Antibody Fv against ribosomal protein eL13

The target is large ribosomal subunit protein eL13 from a Candidatus Bathyarchaeota archaeon, possibly just one domain of it: MSIKAVVYRGRRKRFGKGFSVGELKAAGLSVREALALKIPVDVRRRTSHEENIRVLREYIAIVSRKEGLKEPAPSIGSGGSD

The starting binder is an antibody Fv with a heavy chain (HC) and a light chain (LC): VH: QVQLLESGAELARPGASVKLSCKASGYTVPVALWQWVRQRPGQGLEWIGAIQAKIGDIRYSQKFKGKATLTADTSSSTASMQLSSLASEDSAVYYCARTFQQKSYWGQGTSVTVSS VL: DIQMTQSPSSLSASLGGKVTITCKANQDILDYLAWYQHKPGKGPRLLIYYASTLKSGISSRFSGSGSGRDYSFSISNLEPEDAATYYCLQELSDTLTFGGGTKLEIK

The two are predicted to dock like this:
Amino acid sequence: MSIKAVVYRGRRKRFGKGFSVGELKAAGLSVREALALKIPVDVRRRTSHEENIRVLREYIAIVSRKEGLKEPAPSIGSGGSD
Amino acid sequence: QVQLLESGAELARPGASVKLSCKASGYTVPVALWQWVRQRPGQGLEWIGAIQAKIGDIRYSQKFKGKATLTADTSSSTASMQLSSLASEDSAVYYCARTFQQKSYWGQGTSVTVSS
Amino acid sequence: DIQMTQSPSSLSASLGGKVTITCKANQDILDYLAWYQHKPGKGPRLLIYYASTLKSGISSRFSGSGSGRDYSFSISNLEPEDAATYYCLQELSDTLTFGGGTKLEIK
């Protein structure tokens, strides 16, 4: 199932052609990597929407978690919440 | 952690073909890319192409279309590059890499020498 | 094909000094630019990605900047192990392109 980017025309939300370069960079993907994952890319769109970045990050977590070799996580102190 | 085990040096005649291979020891993300780069004597690095083995996505530099053929096998964590119609200008050190996001593992290089 | 022009082609500098290398693309590459170090007998080593982001574990003596078509890479407080050839690599398109390289000699 392919993931889709949203764009806005005024107040209306719709699916766009693809994720912008800014959205890919924020999610840690190159254009090459996105294309190899069959993520649609729109290099002409200059907007960056947080919900699109979240969609990308979720997708990366799913594809990386299944069979990925994990880098050792940085030691996370058991900090109390403030 | 992850090491790339490369096939050995190749000596070939003009017009022949060679097949270079690269195997990842250790576990890497299945959607990572295999990339190939070369360096001719006295020249800079040249990007040849990349393959994403899981979905079969393959891209070549324009210069290397028809020269290089990339394949990969996810189950053995191995990538291969066949170089065809070898000429003296194909004599170089060839590198493979396994890359996902900012994580890259590089081979040490495989020498190919083409001489008559 | 995106073309990358890297200069200078070679550079000599003293220990403790600073050097700057430039790359110019023939089109906007939207900060999709990496800097690599390459030493004989070893695979290339990634130093900087997205034009200015230092890879984890790489010394902060390395830095990158620029945008659009024009990018720069600097090494401060030069050390003997910095002698190497440095390359920019554009990563915007589905085919990648190295710059011509800059050979750095120390002293």

The site takes in target residues V21, L24, K25, A27 through E33, L35 through K38 and V43, along with Y59, I60, V63, S64, K66 through L69, A73 and P74. It is mostly helical, with loops at G28 to S30, K38, V43 and K66 to L69. Binder residues always carry HC or LC here, and unprefixed residues belong to the target. Numbering runs sequentially along each chain and follows no antibody scheme.

Every structure and outcome below is a computed view of the interface, not a laboratory result. Each step mutates the current lead and is compared with it. The first lead is the starting Fv, which has no reliable modelled pose.

Step 1 looks at HC I55F with LC S93G. The predicted call is greatly enhanced binding. A defined pose appears, with HC F55 in CDR-H2 lying against L37 and K38, while LC G93 in CDR-L3 makes no consistent contact. A phenyl ring plausibly suits the leucine and the aliphatic stem of the lysine, but glycine could also help by freeing its loop, so the credit stays shared. Both mutations enter the current lead.

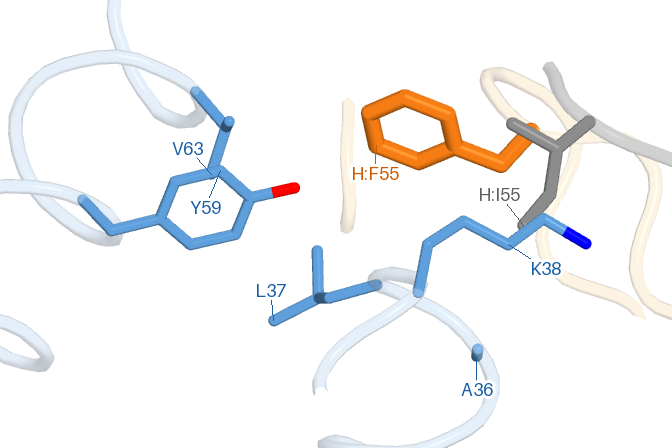
HC I55F beside L37, K38 and V63, with the old side chain gray, the new one orange and target residues blue. Dashes in these pictures mark polar contacts in a single prediction; only those that persist from model to model count as bonds in the text.

Step 2 pairs HC Q52Y with HC D57W, and the predicted change in binding is a large decrease. In the lead, these CDR-H2 residues both rest on A36, with HC Q52 hydrogen bonding to its backbone and HC D57 forming a salt bridge to R32. The variant has no dependable pose. Two bulky rings probably crowd this polar spot and give up its charge pairing. Neither is kept.

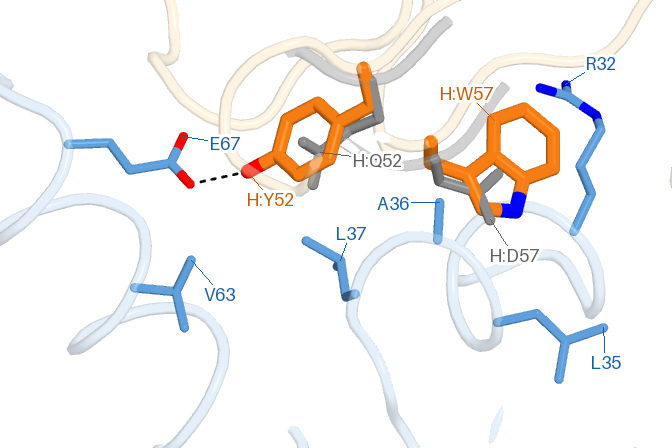
HC Q52Y and HC D57W with R32, L35, A36 and L37.

In step 3, the LC D94Y variant, the modelled interaction is weakened. LC D94 in CDR-L3 hydrogen bonds to R32 through its own backbone, whereas the tyrosine finds no stable contact. Elsewhere, LC L30 leaves V21, LC D31 loses its salt bridge to K25, and LC Y32 loses a hydrogen bond to the L29 backbone. The ring seems to unsettle the light chain's seating well beyond its own position, and the aspartate stays.

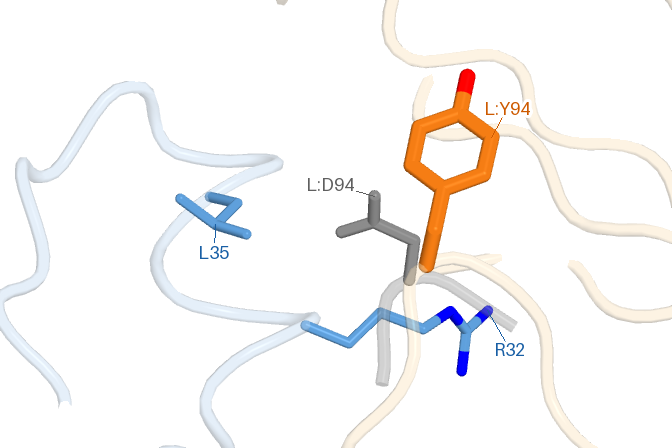
LC D94Y near R32 and L35.

Step 4 assesses HC R59Y with LC D31V, and the binder is predicted to fall far short of the current lead. HC R59 in CDR-H2 lies against R32 despite their like charges, and LC D31 in CDR-L1 pairs with K25. With both replaced, no clear pose emerges. Any relief from repulsion may be outweighed by the lost salt bridge, or the tyrosine may fit poorly. Both mutations are dropped.

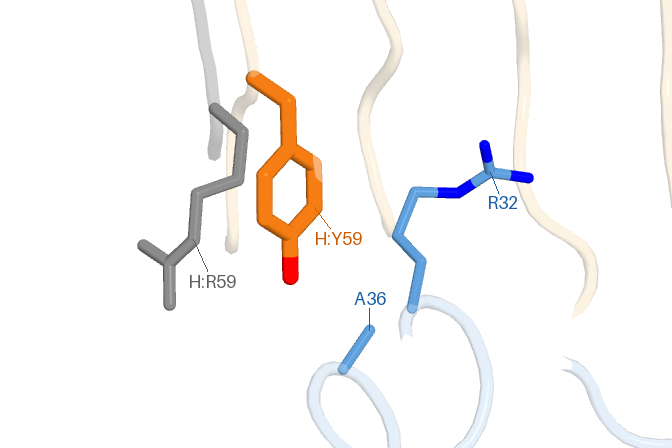
HC R59Y next to R32 and A36.

In step 5, HC L33F with HC K54Y would seem to leave predicted affinity higher. In CDR-H1, HC L33 reaches only R32, while the phenylalanine covers R32, E33 and A36. In CDR-H2, HC K54 only grazes V63, while the tyrosine leans on L69 and hydrogen bonds to its backbone.

The pose moves as well. HC F100 meets L37, HC Q101 and LC Y50 gain hydrogen bonds to the G28 backbone, and HC Q52 no longer rests against A36. Both rings appear to fill underused space, though their contributions cannot be separated. The pair joins the current lead.

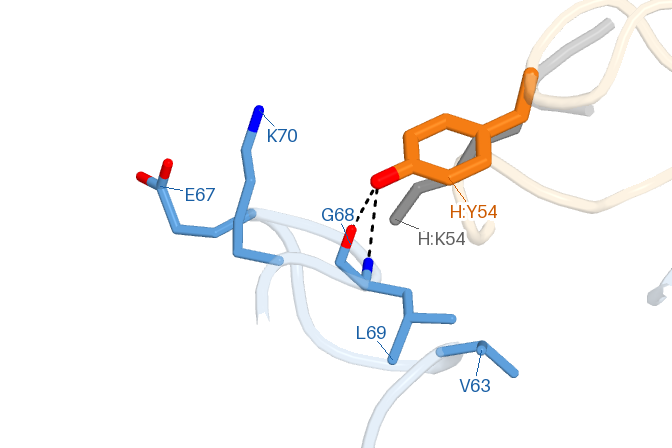
HC K54Y with V63, E67, G68 and L69.

Step 6 makes HC V29N and HC V31R, which sharply weaken predicted affinity. Of these CDR-H1 valines, HC V29 sits on S64 and HC V31 nestles against L37 and V63. The variant does not settle into a trustworthy pose. A long, charged arginine looks ill suited to that hydrophobic patch, although the asparagine may share the blame. The valines remain.

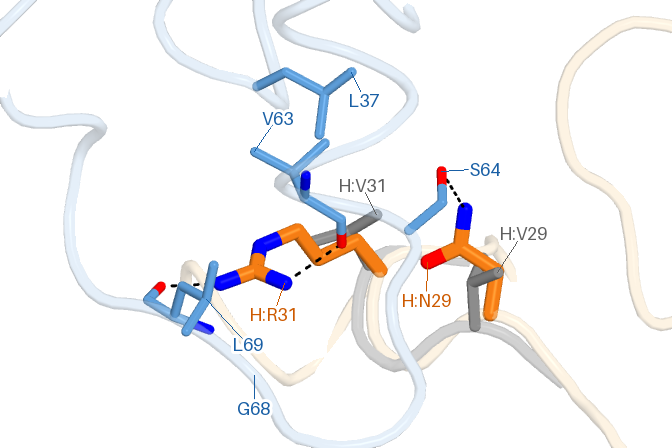
HC V31R and HC V29N with L37, V63, S64 and L69.

Step 7 looks at HC Y27F with HC F33T, and the predicted call is essentially no effect on binding. HC Y27 in CDR-H1 touches K66 and hydrogen bonds to the backbone from S64 to K66; phenylalanine, lacking the hydroxyl, holds no lasting contact. HC T33 merely brushes R32. The pose shifts, taking HC F100 off L37 and removing the HC Q101 and LC Y50 bonds to G28. The contacts do not explain why so much loss costs so little. The lead is unchanged.

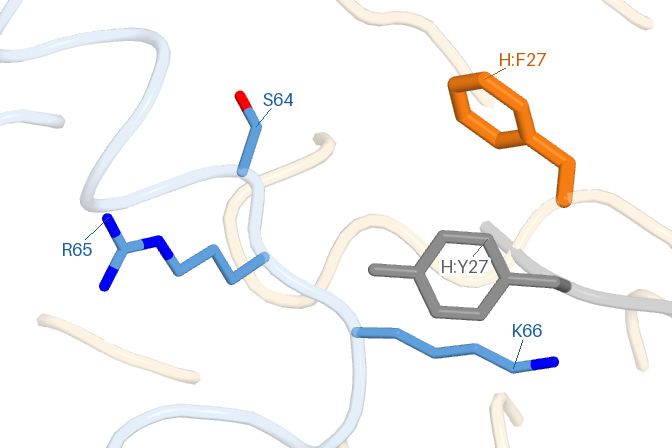
HC Y27F beside S64, R65 and K66.

For step 8, HC F100V with HC Q101D, the predicted change in binding is a steep decrease. In the lead's CDR-H3, HC F100 presses on L37. HC Q101 lies over G28, hydrogen bonds to the A27 and G28 backbone, and bonds to E33 through its own backbone. No convincing pose survives the mutations. Valine has less reach, and aspartate cannot donate hydrogen bonds to backbone carbonyls and brings negative charge near E33. Either could matter, and both are discarded.

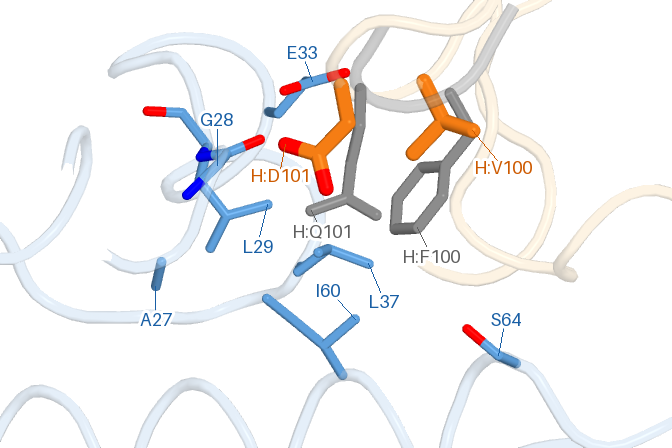
HC Q101D and HC F100V laid onto the earlier design's pose, with A27, G28, E33 and L37.

In step 9, the variant with LC Y50R and LC E91K, the modelled interaction is much weakened. LC Y50 in CDR-L2 lies along K25 and hydrogen bonds to the G28 and L29 backbone, while LC E91 in CDR-L3 only skims S30. The variant's pose is too uncertain to read. Adding this much positive charge near a surface bearing K25 and R32 is a likely cause. Neither mutation is carried forward.

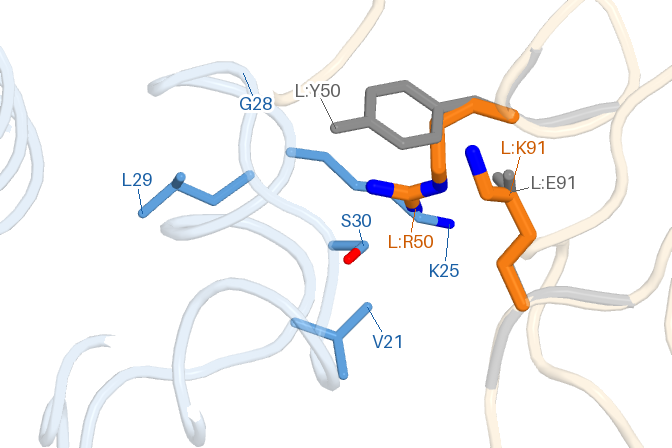
LC Y50R and LC E91K laid onto the earlier design's pose, with K25, G28, L29 and S30.

Step 10 assesses HC F100W with LC L30V, and the binder is predicted to underperform the current lead. The tryptophan keeps L37 and extends to L29 and E33. LC V30 in CDR-L1 retains the main-chain hydrogen bond to K25 and adds contact with V21. However, HC Q52 loses its bond to the A36 backbone and HC Q101 its bond to A27. The extra packing may come at the expense of neighbouring polar geometry, and the pair is set aside.

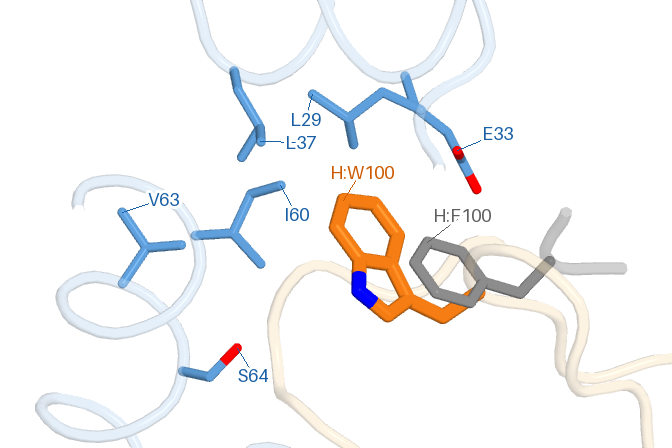
HC F100W among L29, E33, L37 and I60.

In step 11, LC L92Y would seem to leave predicted affinity about where it was. Leucine and tyrosine at this CDR-L3 position both rest on V31, and LC Y50 loses its hydrogen bond to G28. The larger ring finds no new partner, which suggests that leucine already does what is needed. The lead keeps it.

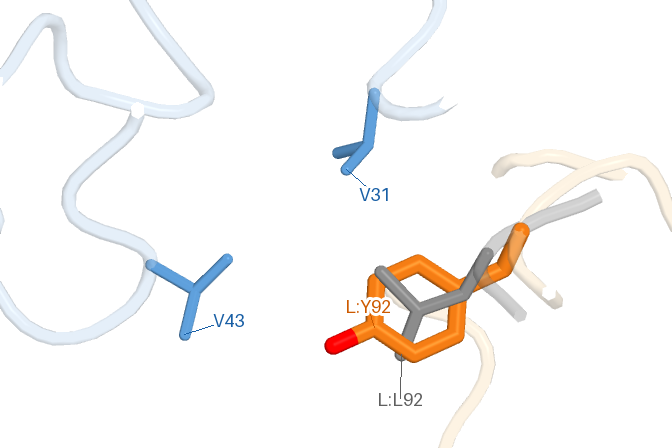
LC L92Y near V31 and V43.

Step 12 makes HC Q101Y, which severely weakens predicted affinity. The tyrosine keeps the hydrogen bonds to A27 and E33, loses the one to the G28 backbone, and spreads across A27, G28, L29 and I60. LC Y50 even gains contact with G28 and a bond to the S30 backbone. These contacts do not account for so large a drop, especially as the G28 bond also goes in step 7. One inference is that a rigid ring is too bulky against this turn. Glutamine stays.

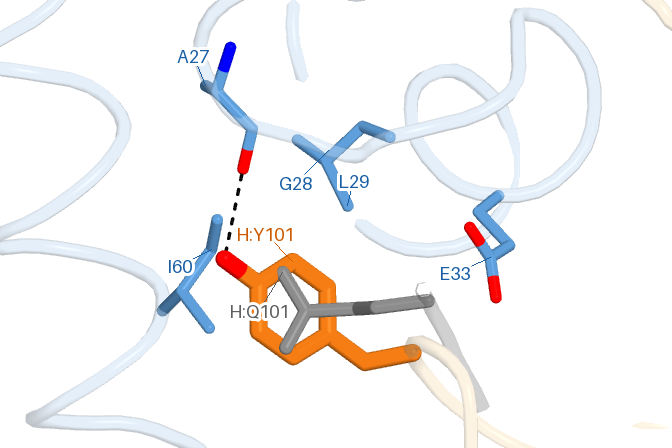
HC Q101Y with A27, G28, L29, E33 and I60.

Step 13 looks at LC Y32F, and the predicted call is enhanced binding. Both rings at this CDR-L1 position sit against V21, K25, S30 and V31, and LC Y50 now also rests on G28. The contacts change too little to settle the reason, but this largely nonpolar patch may prefer a side chain with no hydroxyl to bury. The mutation passes into the current lead.

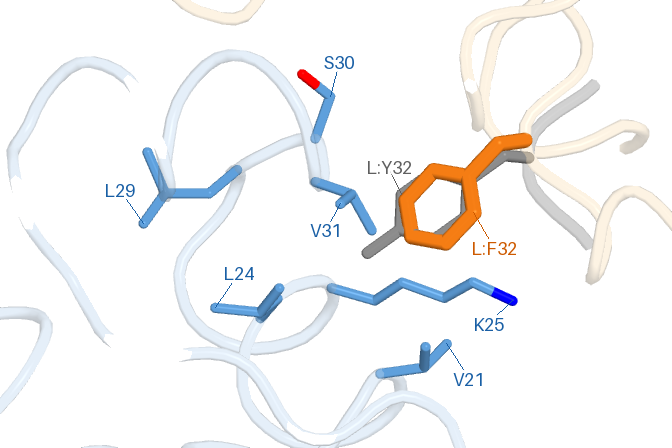
LC Y32F against V21, K25, S30 and V31.

For step 14, HC V29L with LC F32L, the predicted change in binding is about none. HC L29 sits on S64 as the valine does. LC L32 holds V21, K25 and V31 but lets go of S30, and the pose shifts. Both positions appear to tolerate another hydrophobic side chain, at least in combination. The lead stays as it is.

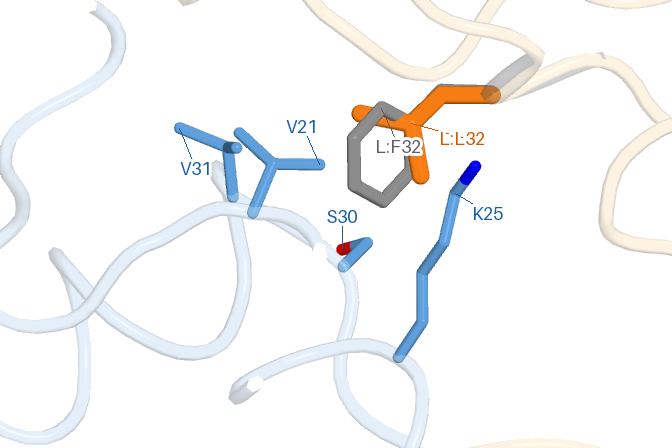
LC F32L with V21, K25, S30 and V31, the old binder laid onto the new pose.

In step 15, the variant with HC Q101N and LC Y50N, the modelled interaction is preserved. HC N101 maintains the hydrogen bonds to A27, G28 and E33, and rests on I60 in place of G28. LC N50 stays against K25 and bonds to its backbone, giving up G28 and L29. HC F100 gains L29, HC Q102 gains G28 and LC L30 gains V21, while LC L92 leaves V31. Small neutral amides seem able to serve this backbone-rich stretch, but they bring no advantage and are not adopted.

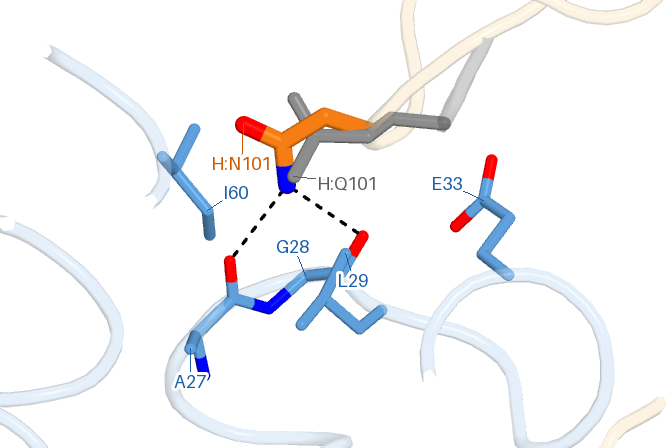
HC Q101N with A27, G28, E33 and I60.

Step 16 assesses LC F32Y with LC D94K, and the binder is predicted to underperform the current lead. The restored tyrosine keeps the same packing partners and adds a hydrogen bond to the L29 backbone, and LC L30 picks up V21. LC K94 loses the main-chain bond to R32 and only glances off R32 and L35. Undoing step 13 could explain the decline by itself, although a lysine near R32 may add repulsion. Neither is retained.

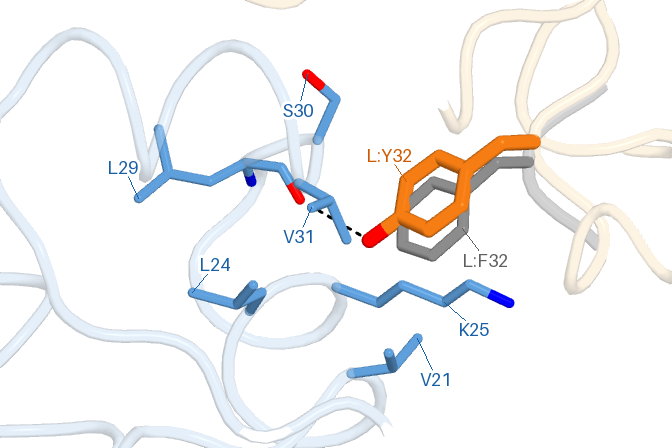
LC F32Y with V21, K25, L29, S30 and V31.

In step 17, HC F33W would seem to leave predicted affinity lower. The indole contacts R32 and A36 but no longer E33. HC D57 loses both its salt bridge to R32 and its contact with A36, and HC R59 no longer has R32's charge close by. New contacts from HC F55 to L69 and LC L96 to R32 evidently do not compensate. Tryptophan is probably too large for the arrangement around R32, so phenylalanine stays.

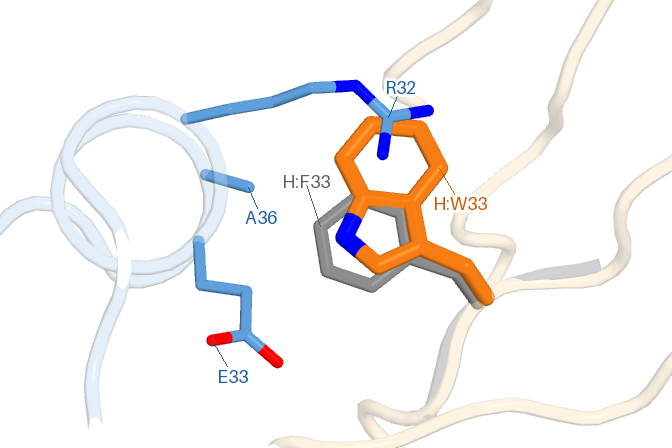
HC F33W beside R32, E33 and A36.

Step 18 makes HC D57E and LC D94Q, which leave predicted affinity roughly as is. The longer glutamate stays on A36 but switches its salt bridge from R32 to K38. LC Q94 loses the main-chain bond to R32 and is only in light touch with R32 and L35. HC P30 gains L69, LC L30 gains V43, and the like-charge approach of HC R59 to R32 disappears. These exchanges appear to balance, suggesting that neither bond to R32 is indispensable. The lead is unchanged.

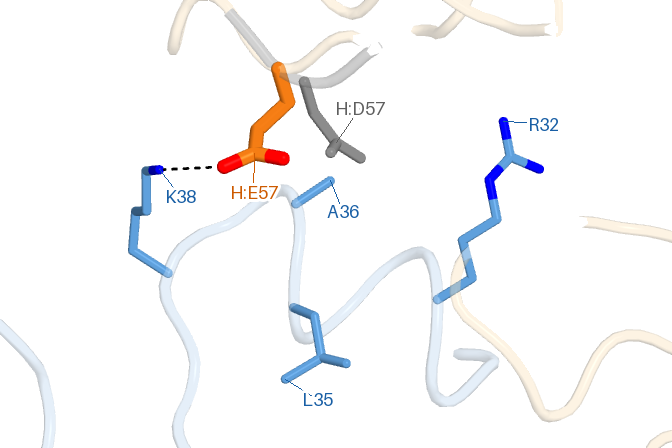
HC D57E with R32, A36 and K38.

The best design overall is the lead from step 13, carrying HC L33F, HC K54Y, HC I55F, LC Y32F and LC S93G. It is predicted to bind far better than the start, with moderate confidence in the modelled interface. Its sequence is: VH: QVQLLESGAELARPGASVKLSCKASGYTVPVAFWQWVRQRPGQGLEWIGAIQAYFGDIRYSQKFKGKATLTADTSSSTASMQLSSLASEDSAVYYCARTFQQKSYWGQGTSVTVSS VL: DIQMTQSPSSLSASLGGKVTITCKANQDILDFLAWYQHKPGKGPRLLIYYASTLKSGISSRFSGSGSGRDYSFSISNLEPEDAATYYCLQELGDTLTFGGGTKLEIK

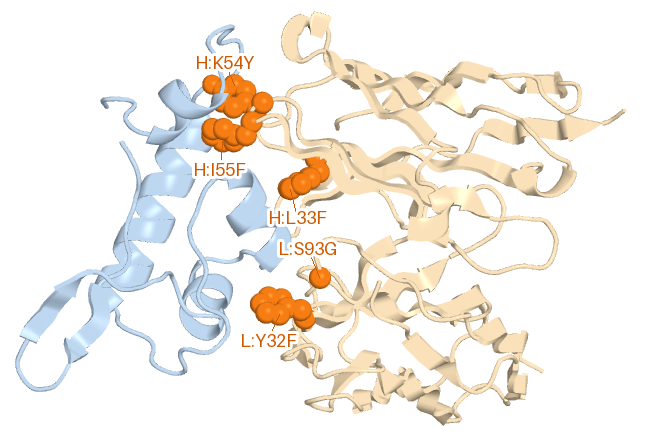
The whole final complex, with the target pale blue, the binder pale orange and side chains that differ from the start as orange spheres.

Against this target, the predictions favor hydrophobic cover for two patches. Around L37, HC V31 also reaches V63, HC F100 reaches I60, and HC F55 extends to K38, A73 and P74, with HC Y54 beside it on A73 in the final model. Around V21 and V31, LC 32 does better as phenylalanine than tyrosine, with leucine apparently tolerated, and LC 92 accepts leucine or tyrosine. HC F33 spans R32, E33 and A36, though threonine there is tolerated alongside HC Y27F.

The exposed backbone from A27 to L29 suits neutral hydrogen-bonding side chains: glutamine or asparagine at HC 101, and tyrosine or asparagine at LC 50. The basic residues are met by acids, with LC D31 facing K25 and an acid at HC 57 facing R32 or K38.

The predictions disfavor extra bulk at HC 33 (tryptophan), HC 101 and LC 94 (tyrosine), each tested alone. On the less certain evidence of paired mutations, they also disfavor large rings at HC 52 and HC 57, valine or tryptophan at HC 100, an acid at HC 101, removing the acid at LC 31, and new positive charge at HC 31, LC 50, LC 91 or LC 94. Added contacts alone do not promise better predicted binding here.